The target is a DUF86 domain-containing protein from Rhizobiaceae.

Target sequence: MKREHRIRSLLERIRSASLDAHELLGASDLSEFRTNLLVQRGVGMSLLMASESVVQLEAFSPDFVAEHPEIDWVTIRGMRNRMVHGYFDINLDYLYQTAKHEALDLVRIVDSLIHIYPEGE

Starting antibody Fv, numbered sequentially along its heavy (H:) and light (L:) chains: VH: QVQLVQSGAEVKKPGSSVKVSCKASGGIFAKLVISWVRQAPGQGLEWMGSIRISTGKTNYAQKFQGRVTITADESTSTAYMELSSLRSEDTAVYYCARQLVKFLDHWGQGTLVTVSS VL: DIQMTQSPSSVSASVGDRVTITCRASQGISGGLNWYQQKPGKAPKLLIYAASKLDSGVPSRFSGSGSGTDFTLTISSLQPEDFATYYCQQGYSGITFGQGTKVEIK

Modelled complex:
Amino acid sequence: MKREHRIRSLLERIRSASLDAHELLGASDLSEFRTNLLVQRGVGMSLLMASESVVQLEAFSPDFVAEHPEIDWVTIRGMRNRMVHGYFDINLDYLYQTAKHEALDLVRIVDSLIHIYPEGE
Amino acid sequence: QVQLVQSGAEVKKPGSSVKVSCKASGGIFAKLVISWVRQAPGQGLEWMGSIRISTGKTNYAQKFQGRVTITADESTSTAYMELSSLRSEDTAVYYCARQLVKFLDHWGQGTLVTVSS
Amino acid sequence: DIQMTQSPSSVSASVGDRVTITCRASQGISGGLNWYQQKPGKAPKLLIYAASKLDSGVPSRFSGSGSGTDFTLTISSLQPEDFATYYCQQGYSGITFGQGTKVEIK
């Protein structure tokens, strides 16, 4: 697989997992989310998959990271690390807000990056 | 939802400086990128610069390089834009906005700065 | 800096009209173009990002198209609340705005 195909593949994974987190949350409000373990786990796993794909992209292409300083690589890596190392201690309110707003923002980020740097569309 | 509330209108003399504040609520301040945009009366929008809160890194439009300083205070969830060596042409409404990549999806209410003798 | 030129400077139109605003970049910006609406005394509001993606809550009568240097905002059937000034903005290299297009009632 060529380098540009791997970058595009990782971007598509980030987009898909971020959108999944947002859609799995759906119309749930915070109180509903706090009591629905299935939604909590689906959202949590989707956010982990999205943030892990960001970390993989960071490791795979330092040039891409350098070209896109507008992306908050440090904060996203921090989120991934908290989910891997402290999942039982994750604040449900933080998880909810991330899926409701930040996940959709990540989809919009990837959509903007793909349009600026097309790889064979 | 992120909300941005700016400081009140100011009247300044030429040669002085102005510092406009932008207080964020409804989100995680450290995750924000805040842009500053101005609009002179009857004129268009003009981007001045931005700050990434998590790193403190700033980017400034070339026109304002050397006159604008953008800062943030995480303890108060507030970003600041300071414009020095004011001239009458700097009379404008100054907006802060949340930047996602390179688009601005949440805007403050604006701060009128009037520069007159 | 990348210069953004909007056309026309103003449009006089009636409710129900199809309105088209164009934006040209001084160099290629791929799909890195955004559109904003501003009403008098209000902050701008994002309508479209990445050339064609509607922001949340924006009516489907708004659409955006284009890539490279030439971009278009279309309002398929103008409504009374659409009388405003519209700005394009590139985000490919830095951030720059077009000069604006005022849409006025005929």
């Amino acid at each position: 697989m060529k380098r540009e195909h791997r970058i595009r593949s990782l971007l598509e994974r980030i987009r898909s997992a971020s959108l999944d987190a947002h859609e799995l949350l759906g119309a749930s409000d915070l109180s509903e989310f706090r009591t629905n373990l299935l939604v909590q786990r689906g959202v949590g796993m989707s956010l982990l998959m999205a943030s892990e794909s960001v970390v993989q992209l960071e490791a795979f292409s330092p040039d891409f990271v350098a070209e896109h300083p507008e992306i908050d690589w440090v904060t996203i890596r921090g989120m991934r690390n908290r989910m891997v190392h402290g999942y039982f201690d994750i604040n449900l309110d933080y998880l909810y807000q991330t899926a409701k707003h930040e996940a959709l923002d990540l989809v919009r980020i990837v959509d903007s990056l793909i349009h600026i740097y097309p790889e064979g569309e | 939802q992120v909300q941005l509330v700016q400081s009140g209108a100011e009247v300044k003399k030429p040669g002085s400086s102005v510092k406009v504040s932008c207080k964020a609520s409804g989100g995680i301040f450290a995750k924000l990128v805040i842009s500053w945009v101005r609009q002179a009366p009857g004129q268009g929008l003009e981007w001045m610069g931005s700050i990434r809160i998590s790193t403190g890194k700033t980017n400034y439009a070339q026109k304002f390089q050397g006159r604008v300083t953008i800062t943030a205070d995480e303890s108060t969830s507030t970003a600041y834009m300071e414009l020095s060596s004011l001239r009458s042409e700097d009379t404008a409404v100054y907006y802060c906005a949340r930047q996602l990549v390179k688009f601005l999806d949440h805007w403050g209410q604006g701060t009128l700065v009037t520069v007159s003798s | 800096d990348i210069q953004m030129t909007q056309s026309p400077s103003s449009v006089s139109a009636s409710v129900g009209d199809r309105v088209t605003i164009t934006c040209r970049a001084s160099q290629g910006i791929s799909g890195g173009l955004n559109w904003y609406q501003q009403k008098p005394g209000k902050a701008p509001k994002l309508l479209i990002y990445a050339a064609s993606k509607l922001d949340s809550g924006v009516p489907s009568r708004f659409s955006g198209s284009g890539s490279g240097t030439d971009f278009t905002l279309t309002i398929s059937s103008l409504q009374p609340e659409d009388f405003a000034t519209y700005y394009c903005q590139q985000g490919y290299s830095g951030i720059t705005f077009g000069q604006g297009t005022k849409v006025e009632i005929k």

All structures and binding outcomes here are computed, with rankings that reflect a model's assessment of the interface rather than any measurement.

H:F103H, in CDR-H3, ranks lower than the starting design, which remains the baseline. H:Phe103 packs against target Arg108, whereas the histidine variant cannot be placed on the target with confidence. A smaller, more polar ring may make a poorer surface for the arginine to lie against.

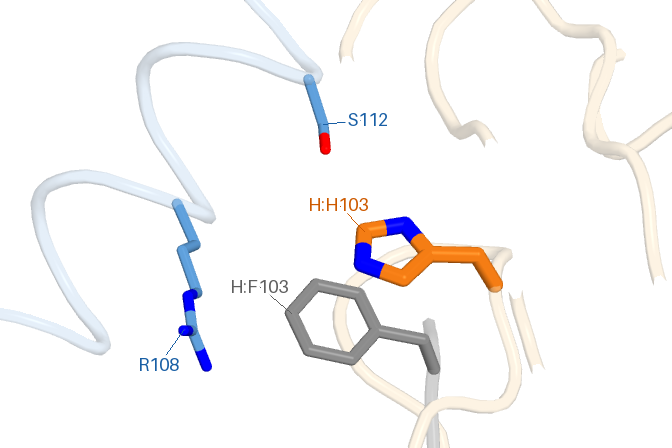
H:F103H beside target Arg108 and Ser112, with the old side chain in gray, the new one in orange and target residues in blue. The close-ups each come from a single predicted structure, whose polar contacts are dashed; some don't hold up in repeat predictions, and the text doesn't count them.

H:D105N, also in CDR-H3, leaves the ranking essentially unchanged and is not kept. H:Asp105 forms a salt bridge with target Arg108 but sits near the like charge of target Asp105. The neutral asparagine only grazes both, and H:Arg98 is no longer close to target Arg108. Lost attraction and relieved repulsion may roughly cancel.

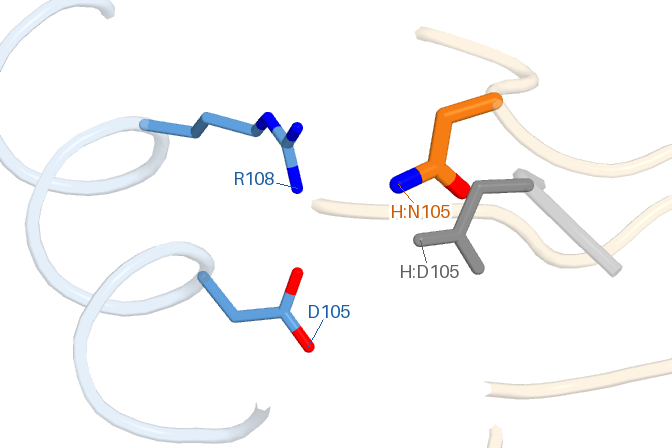
H:D105N with target Asp105 and Arg108.

With H:R52N in CDR-H2, the variant ranks level with the baseline and is set aside. H:Arg52 packs against target Pro69 and hydrogen bonds to its backbone, while the shorter asparagine hardly reaches it. The bond from L:Ser30 to the backbone of target His115 also disappears, so neither hydrogen bond seems essential.

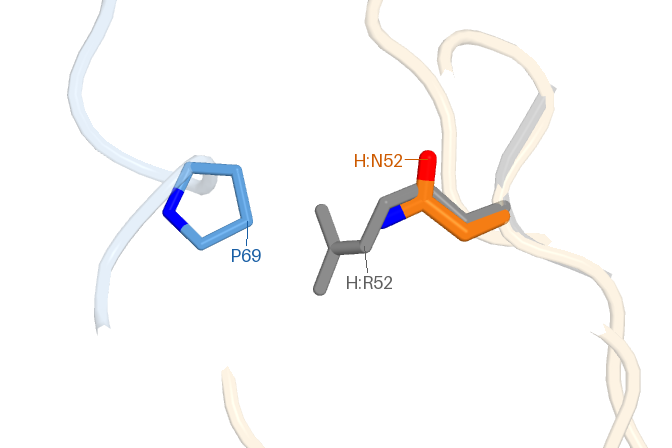
H:R52N near target Pro69, with the old binder overlaid on the new pose.

H:R52F ranks about the same as the baseline, so arginine stays. Phenylalanine cannot donate the hydrogen bond but preserves the packing on target Pro69, and H:Lys31 gains contact with target Asp72. Aromatic rings often pair well with proline, though no net advantage appears here.

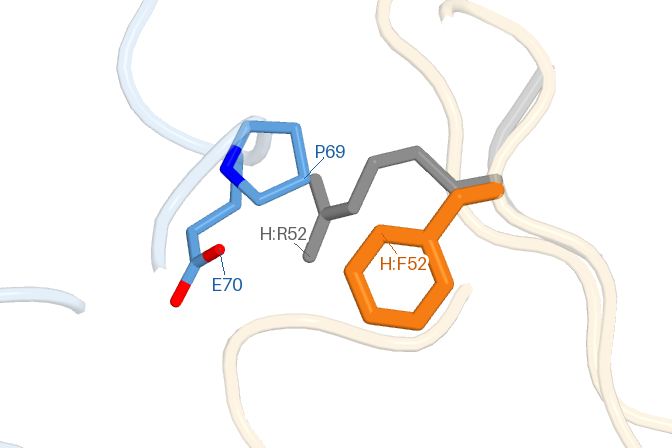
H:R52F near target Pro69 and Glu70, with the old binder overlaid on the new pose.

H:R52Y makes no appreciable difference to the ranking and is not adopted. Tyrosine also rests against target Pro69, and its hydroxyl does not replace the arginine's hydrogen bond. The position appears tolerant of both charged and aromatic side chains.

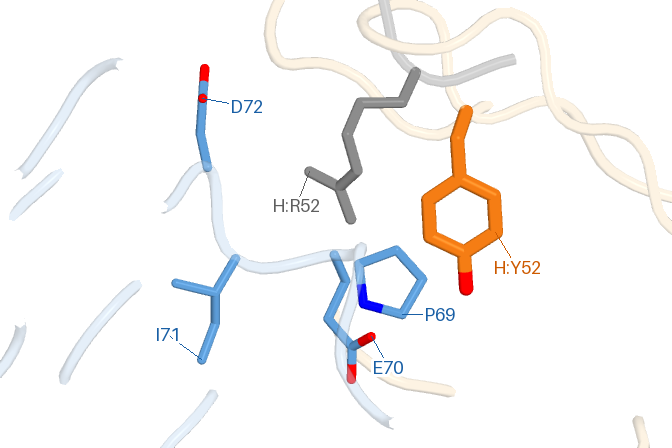
H:R52Y with target Pro69, Glu70, Ile71 and Asp72.

H:F29L, in CDR-H1, ranks higher and becomes the baseline. H:Phe29 has no stable contact with the target. With leucine the pose shifts, and the residue packs against target Glu102 and Leu106 while forming a backbone-to-backbone hydrogen bond with target Asp72. The backbones of H:Gly27 and H:Ile28 now bond to target Glu102, and H:Gln1 meets target His101, although L:Ser30 loses its bond to target His115. The smaller, more flexible side chain probably lets the whole loop settle against the target.

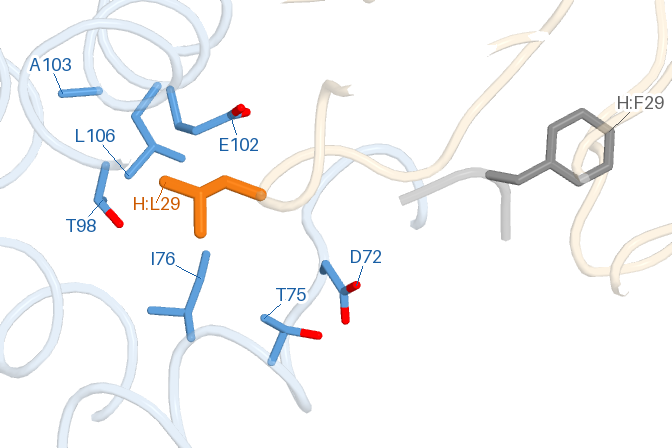
H:F29L among target Asp72, Thr75, Ile76, Thr98, Glu102, Ala103 and Leu106, with the old binder overlaid on the new pose.

On this baseline, H:R52L ranks about level and is not carried forward. Leucine maintains the packing on target Pro69 without the arginine's hydrogen bond, and H:Gly27 loses its bond to target Glu102. Again, the positive charge at H:52 seems dispensable.

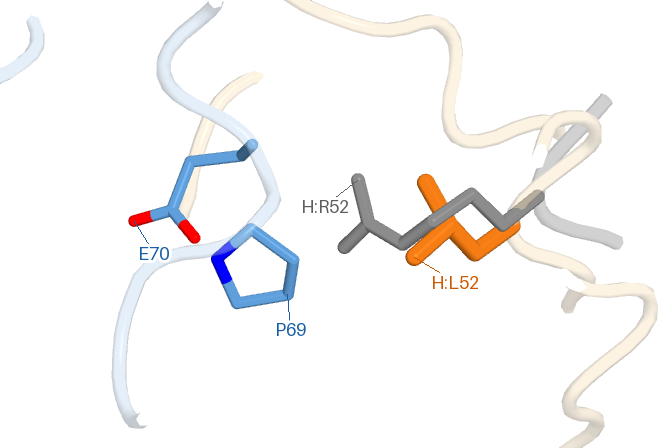
H:R52L with target Pro69 and Glu70.

H:V101R, in CDR-H3, ranks much higher and takes over as the baseline. H:Val101 packs against target Ile109 and Ser112. Arginine keeps the Ile109 contact, extends to target Leu113, hydrogen bonds to Ser112 and forms a salt bridge with target Glu70. Its length likely suits a site where the hydrocarbon stem can cover nonpolar helix residues while the charged tip reaches an acidic loop. Elsewhere, H:Leu29 gains packing on target Ile76, and H:Leu100 loses contact with target Arg108.

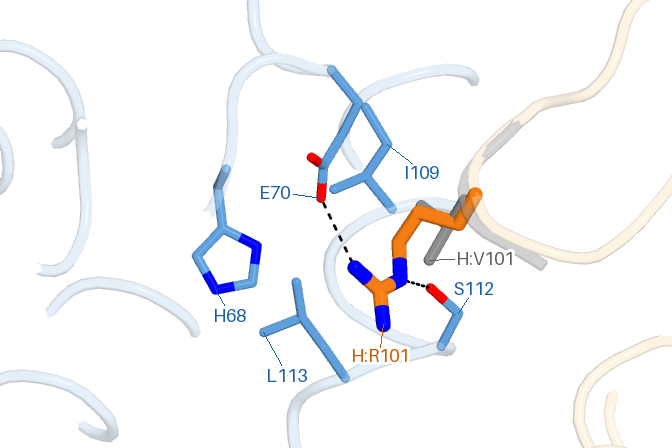
H:V101R among target His68, Glu70, Ile109, Ser112 and Leu113.

The reversion H:L29F ranks lower, so leucine stays. The pose shifts, and the residue gives up its contacts with target Asp72, Ile76, Glu102 and Leu106. H:Gln1, H:Gly27 and H:Ile28 also lose contacts, with target His101, Glu102 and Tyr94 respectively. CDR-H3 picks up interactions with target Arg108 and Ser112, but apparently too little to compensate. Leucine thus matters with either valine or arginine at H:101.

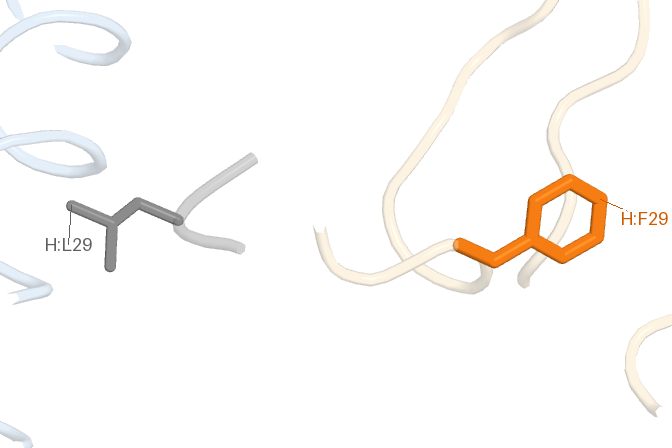
H:L29F with the old binder overlaid on the new pose and no target residue near enough to draw.

With H:R52I, the variant ranks lower and is dropped. H:Arg52 packs against target Pro69, whereas isoleucine makes no lasting contact, although H:Leu29 gains target Thr98 and H:Leu100 regains target Arg108. Lost packing alone is an incomplete explanation, since asparagine hardly reaches the proline and is tolerated. Branching next to the backbone may fit poorly, but the baseline also differs, so the cause is uncertain.

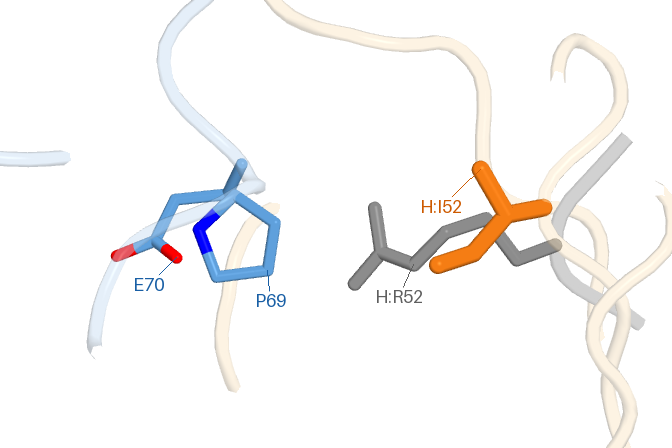
H:R52I with target Pro69 and Glu70.

H:I28V, in CDR-H1, ranks lower, leaving the baseline as it is. Valine retains the backbone hydrogen bond and packing with target Glu102 but loses the isoleucine's contact with target Tyr94. Being one carbon shorter, it probably falls short of the aromatic ring.

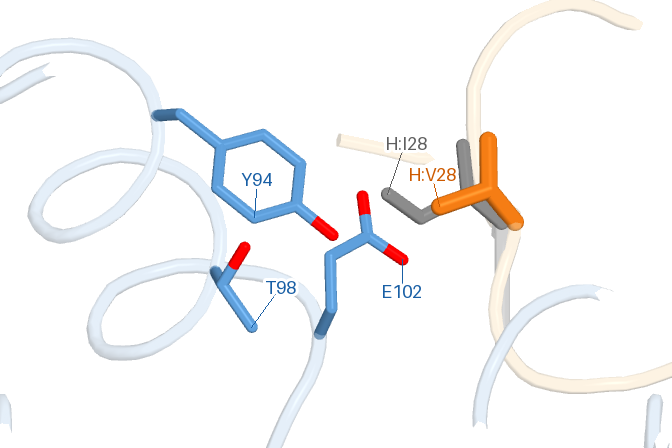
H:I28V with target Tyr94, Thr98 and Glu102.

H:L100R, in CDR-H3, ranks far lower and is discarded. H:Leu100 packs against target Asp105 and Ile109, while the arginine variant has no reliable pose. Although arginine could in principle pair with that aspartate, it may be too large for the site and would bring positive charge near target Arg108.

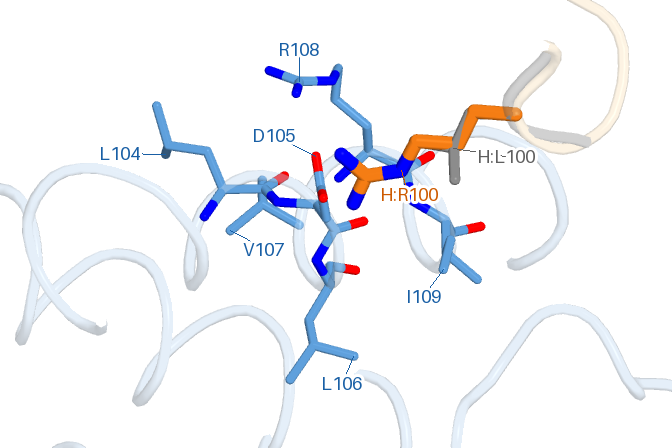
H:L100R overlaid on the earlier design's pose, beside the target stretch from Leu104 to Ile109.

H:L100F ranks much lower than the baseline, and leucine is retained. No trustworthy pose is predicted to replace the leucine's packing on target Asp105 and Ile109. Since phenylalanine is uncharged and hydrophobic, size or shape is the simplest inference that covers both substitutions at H:100.

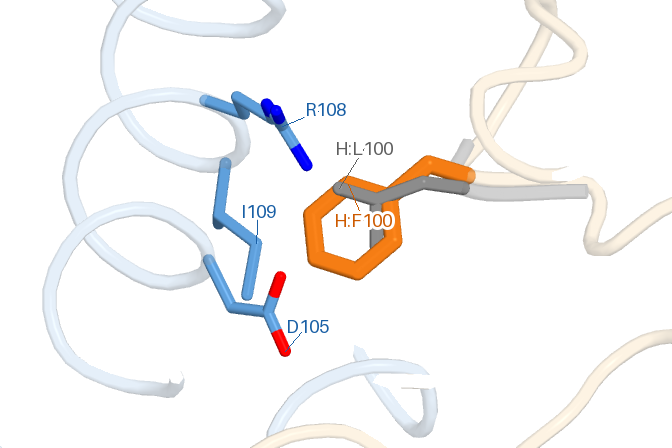
H:L100F with target Asp105, Arg108 and Ile109.

L:S56F, in CDR-L2, ranks higher and is carried forward. L:Ser56 only brushes target Leu104, whereas phenylalanine packs against target Leu19, Leu104, Val107 and Arg108. H:Leu100 also recovers its contact with target Arg108. The ring likely covers a largely hydrophobic patch that the small, polar serine leaves exposed.

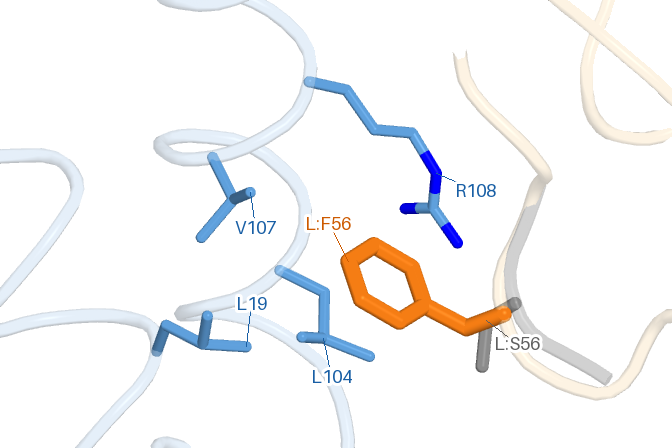
L:S56F with target Leu19, Leu104, Val107 and Arg108.

The best design combines H:F29L, H:V101R and L:S56F. It ranks far higher than the starting Fv, and its interface is predicted with confidence.

Final sequences: VH: QVQLVQSGAEVKKPGSSVKVSCKASGGILAKLVISWVRQAPGQGLEWMGSIRISTGKTNYAQKFQGRVTITADESTSTAYMELSSLRSEDTAVYYCARQLRKFLDHWGQGTLVTVSS VL: DIQMTQSPSSVSASVGDRVTITCRASQGISGGLNWYQQKPGKAPKLLIYAASKLDFGVPSRFSGSGSGTDFTLTISSLQPEDFATYYCQQGYSGITFGQGTKVEIK

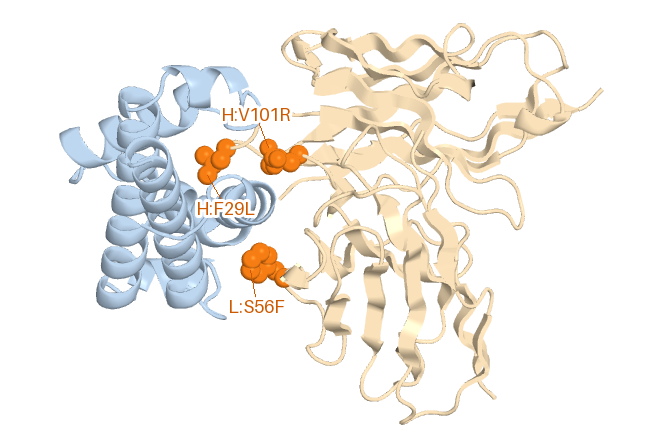
The final complex, with the target in pale blue, the binder in pale orange and the side chains that differ from the start as orange spheres.

The predictions favor a binder that lies along the target's helical surface from His101 to Leu113 and reaches the loop from Pro69 to Asp72. In CDR-H3, they favor leucine at H:100 against target Asp105 and Ile109, a long, positive side chain at H:101 reaching target Glu70, and phenylalanine at H:103 against target Arg108. That arginine is also met by L:Tyr49 and by salt bridges from H:Asp105 and L:Asp55, though the charge at H:105 appears optional. H:Arg98 pairs with target Asp105.

On the flanks, the modelled preference is for hydrophobic side chains of suitable size: isoleucine at H:28 to reach target Tyr94, leucine at H:29 against target Ile76 and Leu106, and phenylalanine at L:56 over target Leu19, Leu104 and Val107. CDR-H1 adds backbone hydrogen bonds to target Asp72 and Glu102. H:52 accepts varied chemistry, but none of the replacements improves on arginine. The predictions argue most strongly against bulkier residues at H:100, and also against phenylalanine at H:29, valine at H:28, isoleucine at H:52 and histidine at H:103.